Fitting a minibinder to the helical face of a 23S rRNA-associated protein

A surface rich in arginine poses an awkward chemical problem. Each arginine ends in a positive charge that is content in water, yet that charge sits on a hydrocarbon stem that can be buried like any greasy side chain. The site here, on a 23S rRNA-associated protein from Rhodanobacteraceae, mixes arginines with acidic, hydroxyl-bearing and hydrophobic residues, mostly along helices. A binder has to repay whatever water it strips from them.

The target sequence: MALKPGHYRLLVWQEAMRLVRQVYLVTDGMPGKERYGLQSQIRRAVTSIPSNIAEGAARGSKAEYMRFLQIARGSLMELDTQLLLGQDLGYLGYDDGLRSAMESVLVKLNGLISSKQTGGKRA

The starting design, a 68-residue minibinder: MSKSLFDESNPYVKEWFKYLAKAQVLNHKIRKSGKPPTPEQQKRWNYLNDKMNEAIAKKKEQDKKELQ

All structures and changes in binding described here come from computation, and none from measurement. The binder meets the target through an N-terminal loop and two helices. Each trial makes one or two replacements in the parent sequence, meaning the best design up to that point.

Trial 1. I30W puts a large ring on the binder's first helix, where Ile30 only grazes the target's Arg44. Carrying I30W, the binder is predicted to interact more weakly than the starting design. The variant has no reliable pose, so its contacts are unknown. Tryptophan may be too bulky for this edge of the interface.

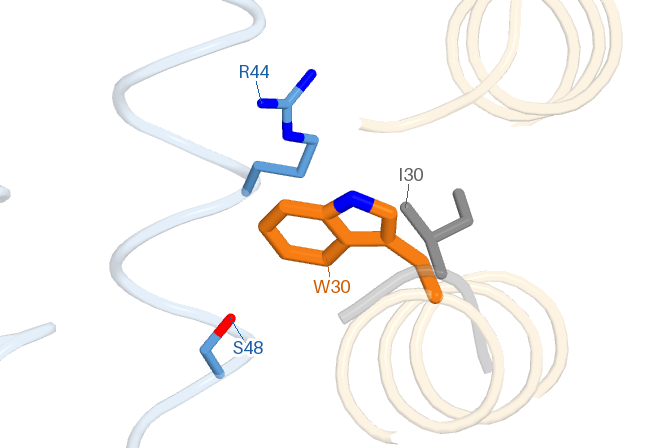
I30W beside the target's Arg44 and Ser48, with the old side chain in gray, the new one in orange and target residues in blue. Only one of the repeated predictions is pictured each time, with dashes for its possible hydrogen bonds; some don't hold up in repeat predictions, and the text doesn't count them.

Trial 2. L20Y and N46A change both helices: Leu20 rests on the target's Val20, and Asn46 on the target's Tyr36. Computed scoring places the pair below the parent sequence. No trustworthy pose emerges. Tyrosine could crowd a spot suited to leucine, or alanine could fall short of Tyr36, and this trial cannot separate the two.

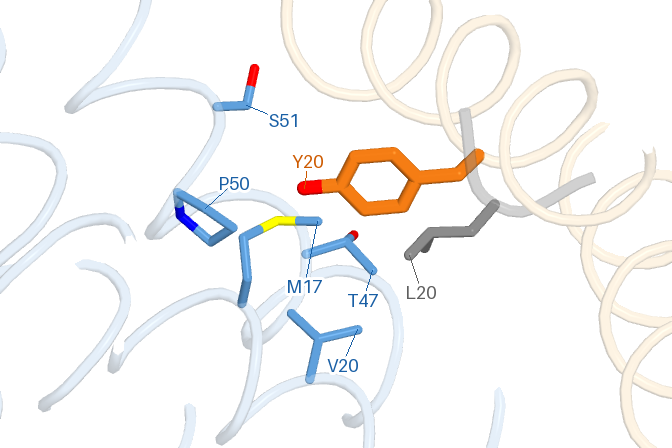
L20Y with the target's Met17, Val20, Thr47, Pro50 and Ser51.

Trial 3. F6L removes an aromatic ring from the binder's loop, where Phe6 lies against the target's Arg21 and Leu25. Set against the parent sequence, the variant is expected to bind more weakly. Its placement is uncertain, but a flat ring plausibly covers an arginine better than a smaller, branched side chain does.

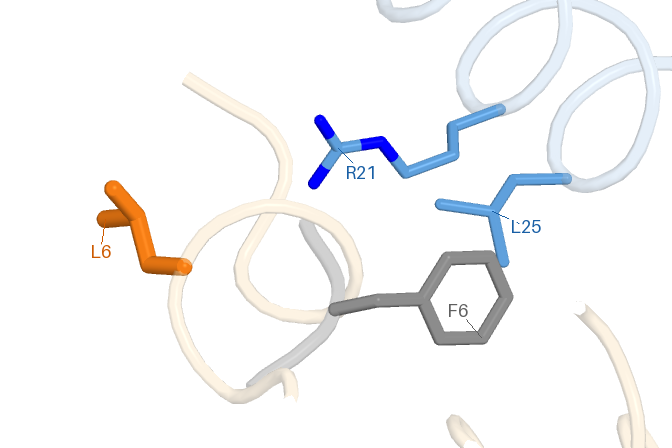
F6L laid onto the parent's pose, with the target's Arg21 and Leu25.

Trial 4. L5I swaps the neighboring Leu5, which touches the target's Gln22 and Leu25, for its isomer. Due to L5I, the predicted interaction is undermined. There is no dependable structure to inspect. Since the two residues are about equally greasy, shape is the likely issue: isoleucine branches next to the backbone and may not reach the same surface.

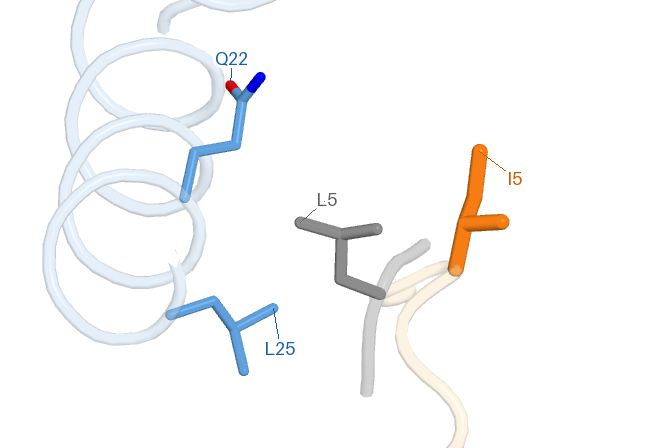
L5I laid onto the parent's pose, with the target's Gln22 and Leu25.

Trial 5. E8R reverses the charge of the loop's Glu8, which forms a salt bridge with the target's Arg21. With E8R, the binder forms a modelled interaction weaker than that of the parent sequence. The pose is unresolved, though trading an attraction for two neighboring positive charges would be a natural explanation.

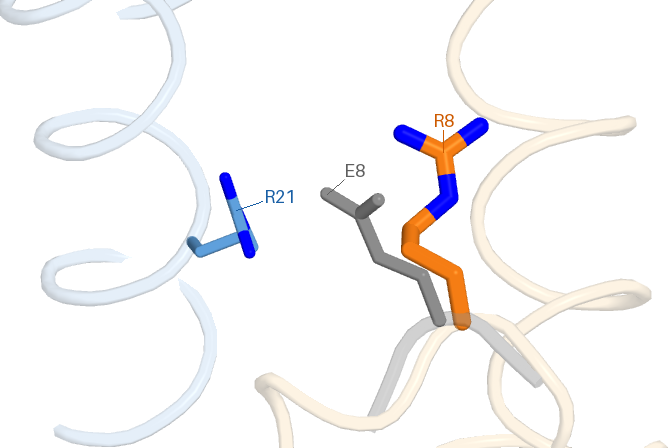
E8R laid onto the parent's pose, with the target's Arg21.

Trial 6. L5M and E8D revisit Leu5, on the target's Gln22 and Leu25, and Glu8, paired with its Arg21. The prediction ranks this combination below the parent sequence and offers no firm pose. Both replacements keep the general chemistry, but methionine is more flexible and aspartate is shorter, and either could loosen the loop's fit. The parent sequence stays as it is.

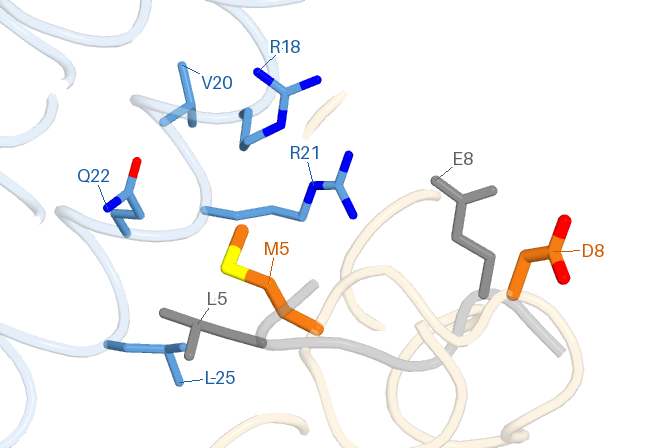
L5M and E8D laid onto the parent's pose, with the target's Arg18, Val20, Arg21, Gln22 and Leu25.

Trial 7. F17Q and D50A alter Phe17, which leans on the target's Arg21, and Asp50, which forms a salt bridge with its Arg35 and a hydrogen bond with its Tyr36. So how does the variant compare with the parent sequence? It is predicted to bind less tightly. Its contacts cannot be read with confidence, and the cost could come from the missing ring, the missing charge or both.

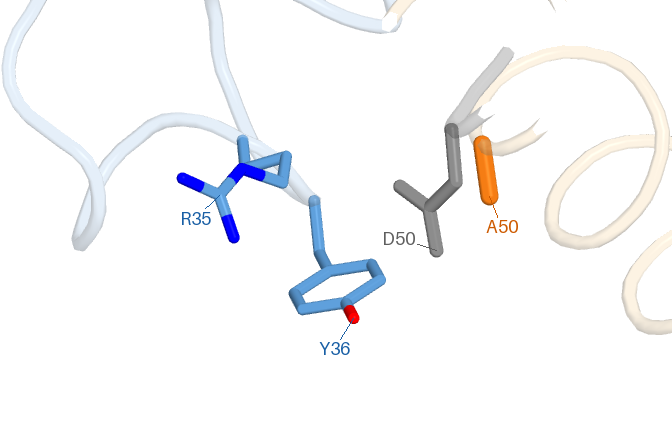
D50A with the target's Arg35 and Tyr36.

Trial 8. Q24V shortens a first-helix residue, Gln24, that only brushes the target's Met17, Thr47, Pro50 and Ser51. Due to Q24V, the modelled interaction is greatly reinforced. Val24 sits against Thr47, and other binder residues gain contacts: Leu20 with the target's Tyr24, Asn27 with Arg44, and His28 with Ser51. A compact nonpolar side chain probably lets the helix settle closer than a long polar one allows. This variant becomes the parent sequence.

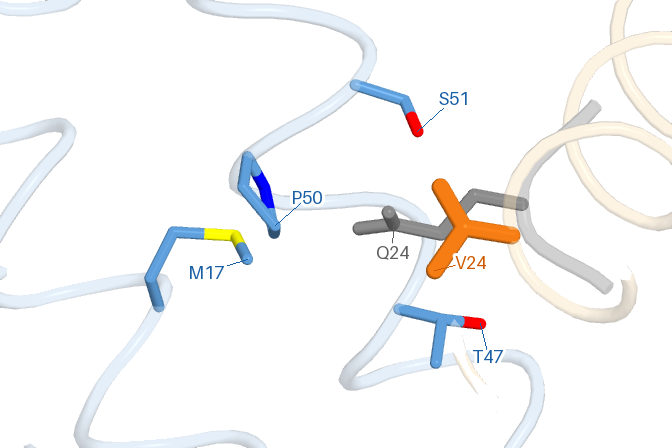
Q24V with the target's Met17, Thr47, Pro50 and Ser51.

Trial 9. A21E and N53D add two acids to the binder. Ala21 has no steady contact with the target, while Asn53 hydrogen-bonds to the target's Arg43. Carrying both, the binder is predicted to interact more strongly than the parent sequence. Asp53 forms salt bridges with Arg35 and Arg43, although it lies near the target's like-charged Asp28 and the binder's Asp50 loses its hydrogen bond to Tyr36. Glu21 finds no lasting partner. The salt bridges are an appealing explanation, but neither replacement is tested alone. Both are carried forward.

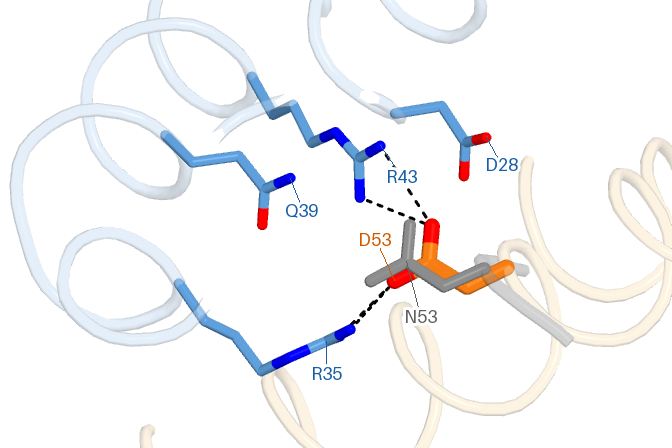
N53D with the target's Asp28, Arg35, Gln39 and Arg43.

Trial 10. Q42E puts an acid on the second helix, where Gln42 hardly reaches the target's Ser40. Computed scoring places it about level with the parent sequence. Glu42 makes only glancing contact with the target's Arg44, which suggests that a negative charge earns little unless it is placed to pair closely. Gln42 is retained.

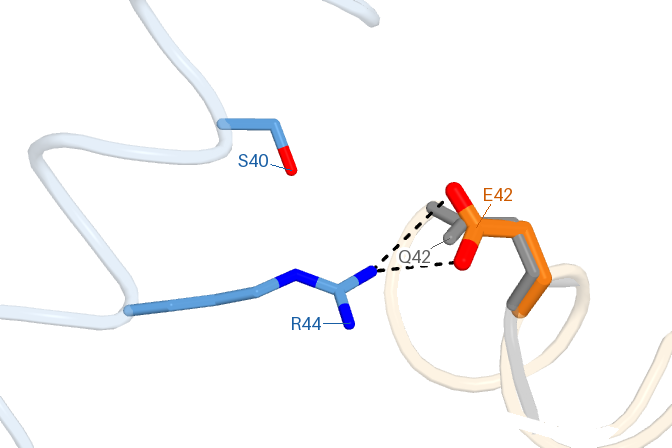
Q42E with the target's Ser40 and Arg44.

Trial 11. N27R lengthens the binder's Asn27, which nestles against the target's Arg44 and hydrogen-bonds to that residue's backbone and to Thr47. Compared with the parent sequence, the variant is expected to bind far more weakly. No credible pose is found. Arginine probably cannot reproduce the short amide's hydrogen bonds, and it would bring positive charge close to Arg44.

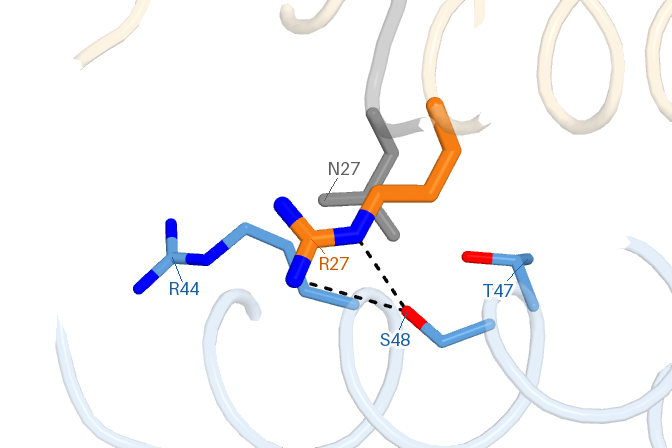
N27R with the target's Arg44, Thr47 and Ser48.

Trial 12. N49F exchanges an amide for a ring on the second helix. Asn49 hydrogen-bonds to the target's Tyr24 and Arg43 and also rests against that tyrosine. Due to N49F, the predicted interaction is severely undermined. The variant's placement is unreliable, but phenylalanine cannot supply those hydrogen bonds and may leave polar groups buried without partners.

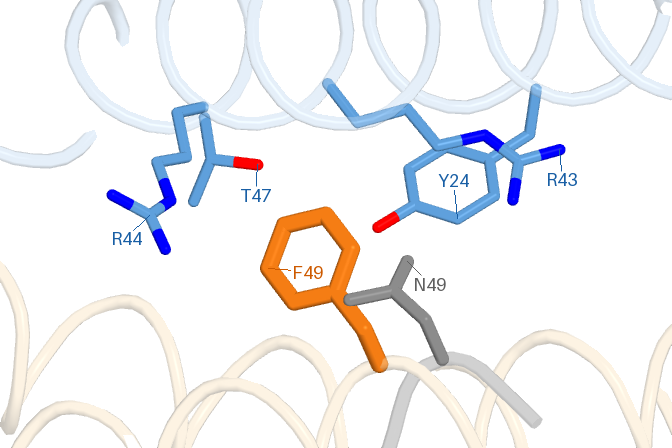
N49F with the target's Tyr24, Arg43, Arg44 and Thr47.

Trial 13. S4Y enlarges the loop's Ser4, which just skims the target's Leu25. Carrying S4Y, the binder forms a weaker computed interaction than the parent sequence. Tyr4 makes no steady contact. The binder's Trp16 gains Leu25, but Leu5 loses a backbone hydrogen bond to the target's Arg21, Phe6 leaves Gln22, and Phe17 leaves Met17. The ring seems to disturb the loop while adding no grip of its own.

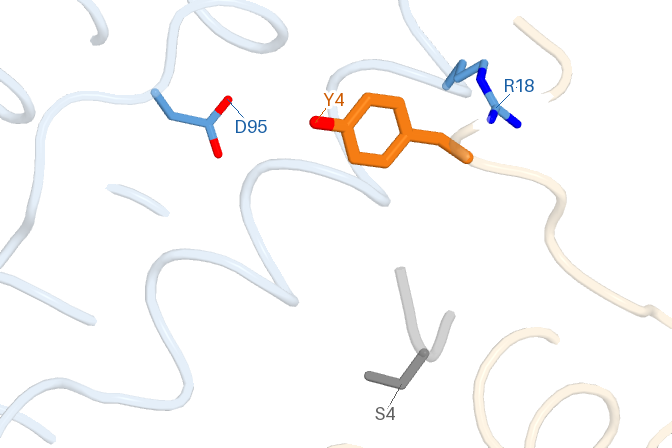
S4Y with the target's Arg18 and Asp95, the parent laid onto the variant's pose.

Trial 14. L5W returns to the binder's Leu5, which now lies on the target's Arg21 and Leu25, with a backbone hydrogen bond to Arg21. Predicted scoring places L5W above the parent sequence. Trp5 covers Leu25, and the binder's Trp16 and Ile56 now reach that leucine too. This hydrophobic cluster apparently outweighs the losses: position 5's contacts with Arg21, the Glu8 salt bridge, and the packing of Phe6 on Gln22 and Phe17 on Met17. A broad ring may offer coverage that isoleucine and methionine cannot, though those were tried in an earlier parent. L5W is carried forward.

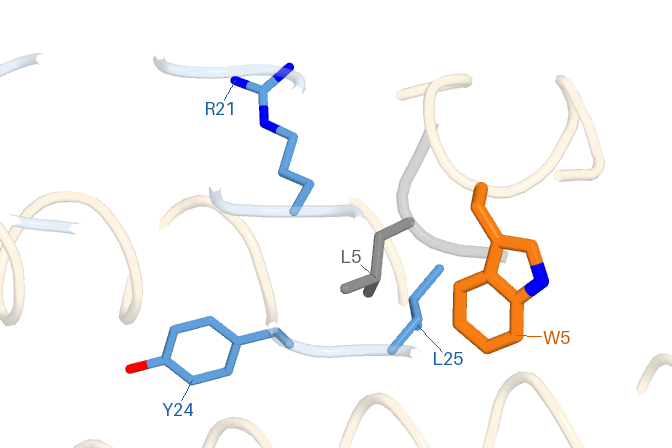
L5W with the target's Arg21, Tyr24 and Leu25.

Trial 15. W16L shrinks the first helix's Trp16, which spans the target's Arg21, Tyr24 and Leu25. Next to the parent sequence, the variant is predicted to bind much more weakly. Leu16 holds no steady contact, and the binder's Lys32 stops packing on the target's Glu55. Gln42 gains a hydrogen bond to Arg44 and Ile56 picks up Tyr24 and Asp28, but these evidently do not compensate. Leucine is probably too small to bridge the patch.

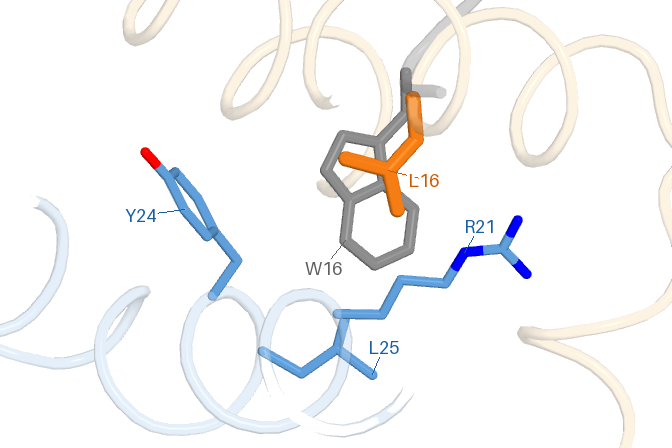
W16L with the target's Arg21, Tyr24 and Leu25.

Trial 16. V24K puts a long, charged side chain in place of the binder's Val24, which packs on the target's Thr47 and makes a backbone hydrogen bond with Ser51. Due to V24K, the modelled interaction is badly undermined. Lys24 does find a salt bridge with the target's Glu78, but the pose shifts: Trp16 and Ile56 come off Leu25, and Leu20 comes off the target's Tyr24. Like glutamine, lysine appears too long and polar for close seating here.

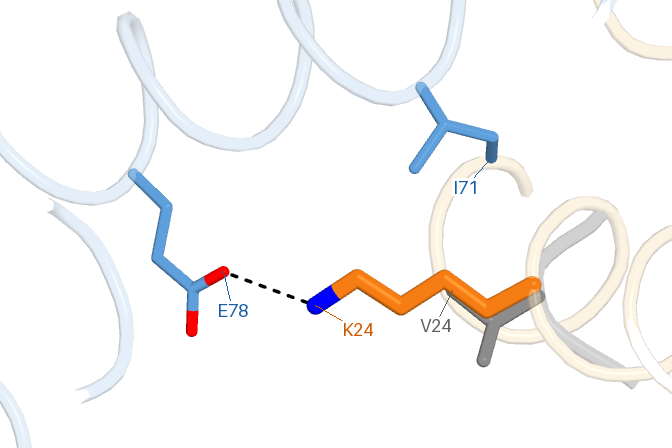
V24K with the target's Ile71 and Glu78, the parent laid onto the variant's pose.

Trial 17. F17Y adds a hydroxyl to the binder's Phe17, whose ring rests on the target's Arg21. With F17Y, the predicted interaction is weaker than that of the parent sequence. Tyr17 still rests on Arg21, so the contacts do not explain the decline, and Phe17 stays.

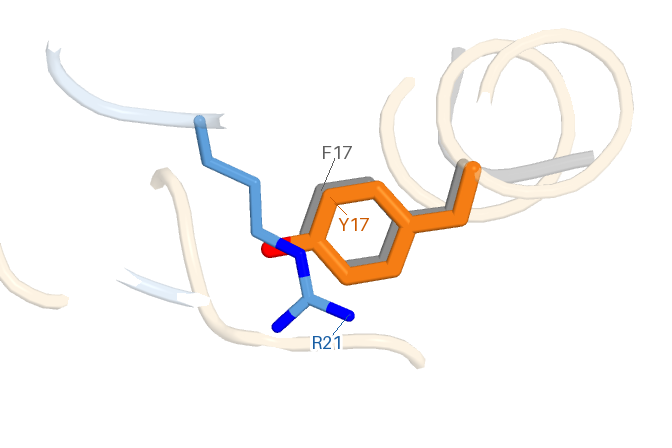
F17Y with the target's Arg21.

The best design overall is the one from trial 14, which combines L5W, A21E, Q24V and N53D. It has a confidently modelled interface and is predicted to bind far better than the starting design.

Its sequence: MSKSWFDESNPYVKEWFKYLEKAVVLNHKIRKSGKPPTPEQQKRWNYLNDKMDEAIAKKKEQDKKELQ

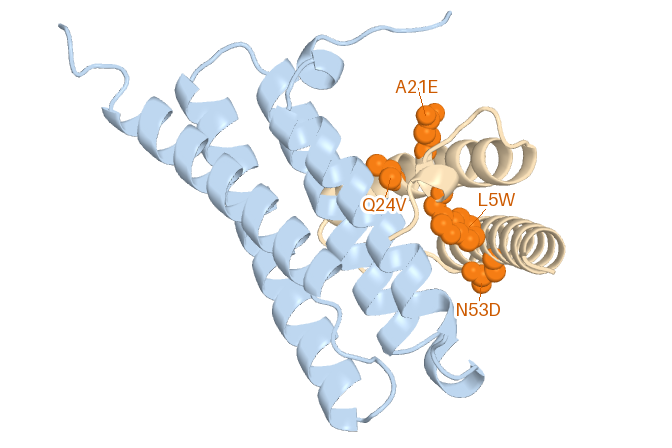
The final complex, with the target in pale blue, the binder in pale orange and the side chains that differ from the start as orange spheres.

So what does this target want? Around its Arg21, Tyr24 and Leu25, the predictions favor aromatic cover from the binder: tryptophan at positions 5 and 16, and phenylalanine at 6 and 17, supported by Leu20, Met52 and Ile56. Against the target's Thr47, they favor a compact nonpolar residue at position 24, where valine brings the largest predicted gain.

The polar part of the site appears to need short, well-placed partners. The predictions favor keeping the binder's Asn27 for the target's Arg44 backbone and Thr47, and Asn49 for its Tyr24 and Arg43. Acids at binder positions 50 and 53 complement Arg35, and the latter also Arg43, though the evidence for each comes from paired replacements. The binder's His28, Arg31, Trp45 and Lys60 also engage the target in the model but are never varied.

The predictions disfavor large rings at the marginal binder positions 4 and 30, long positive side chains at 8, 24 and 27, leucine in place of the rings at 6 and 16, and a hydrophobic ring at 49. They also warn against accepting a new salt bridge when it comes at the cost of packing across the interface.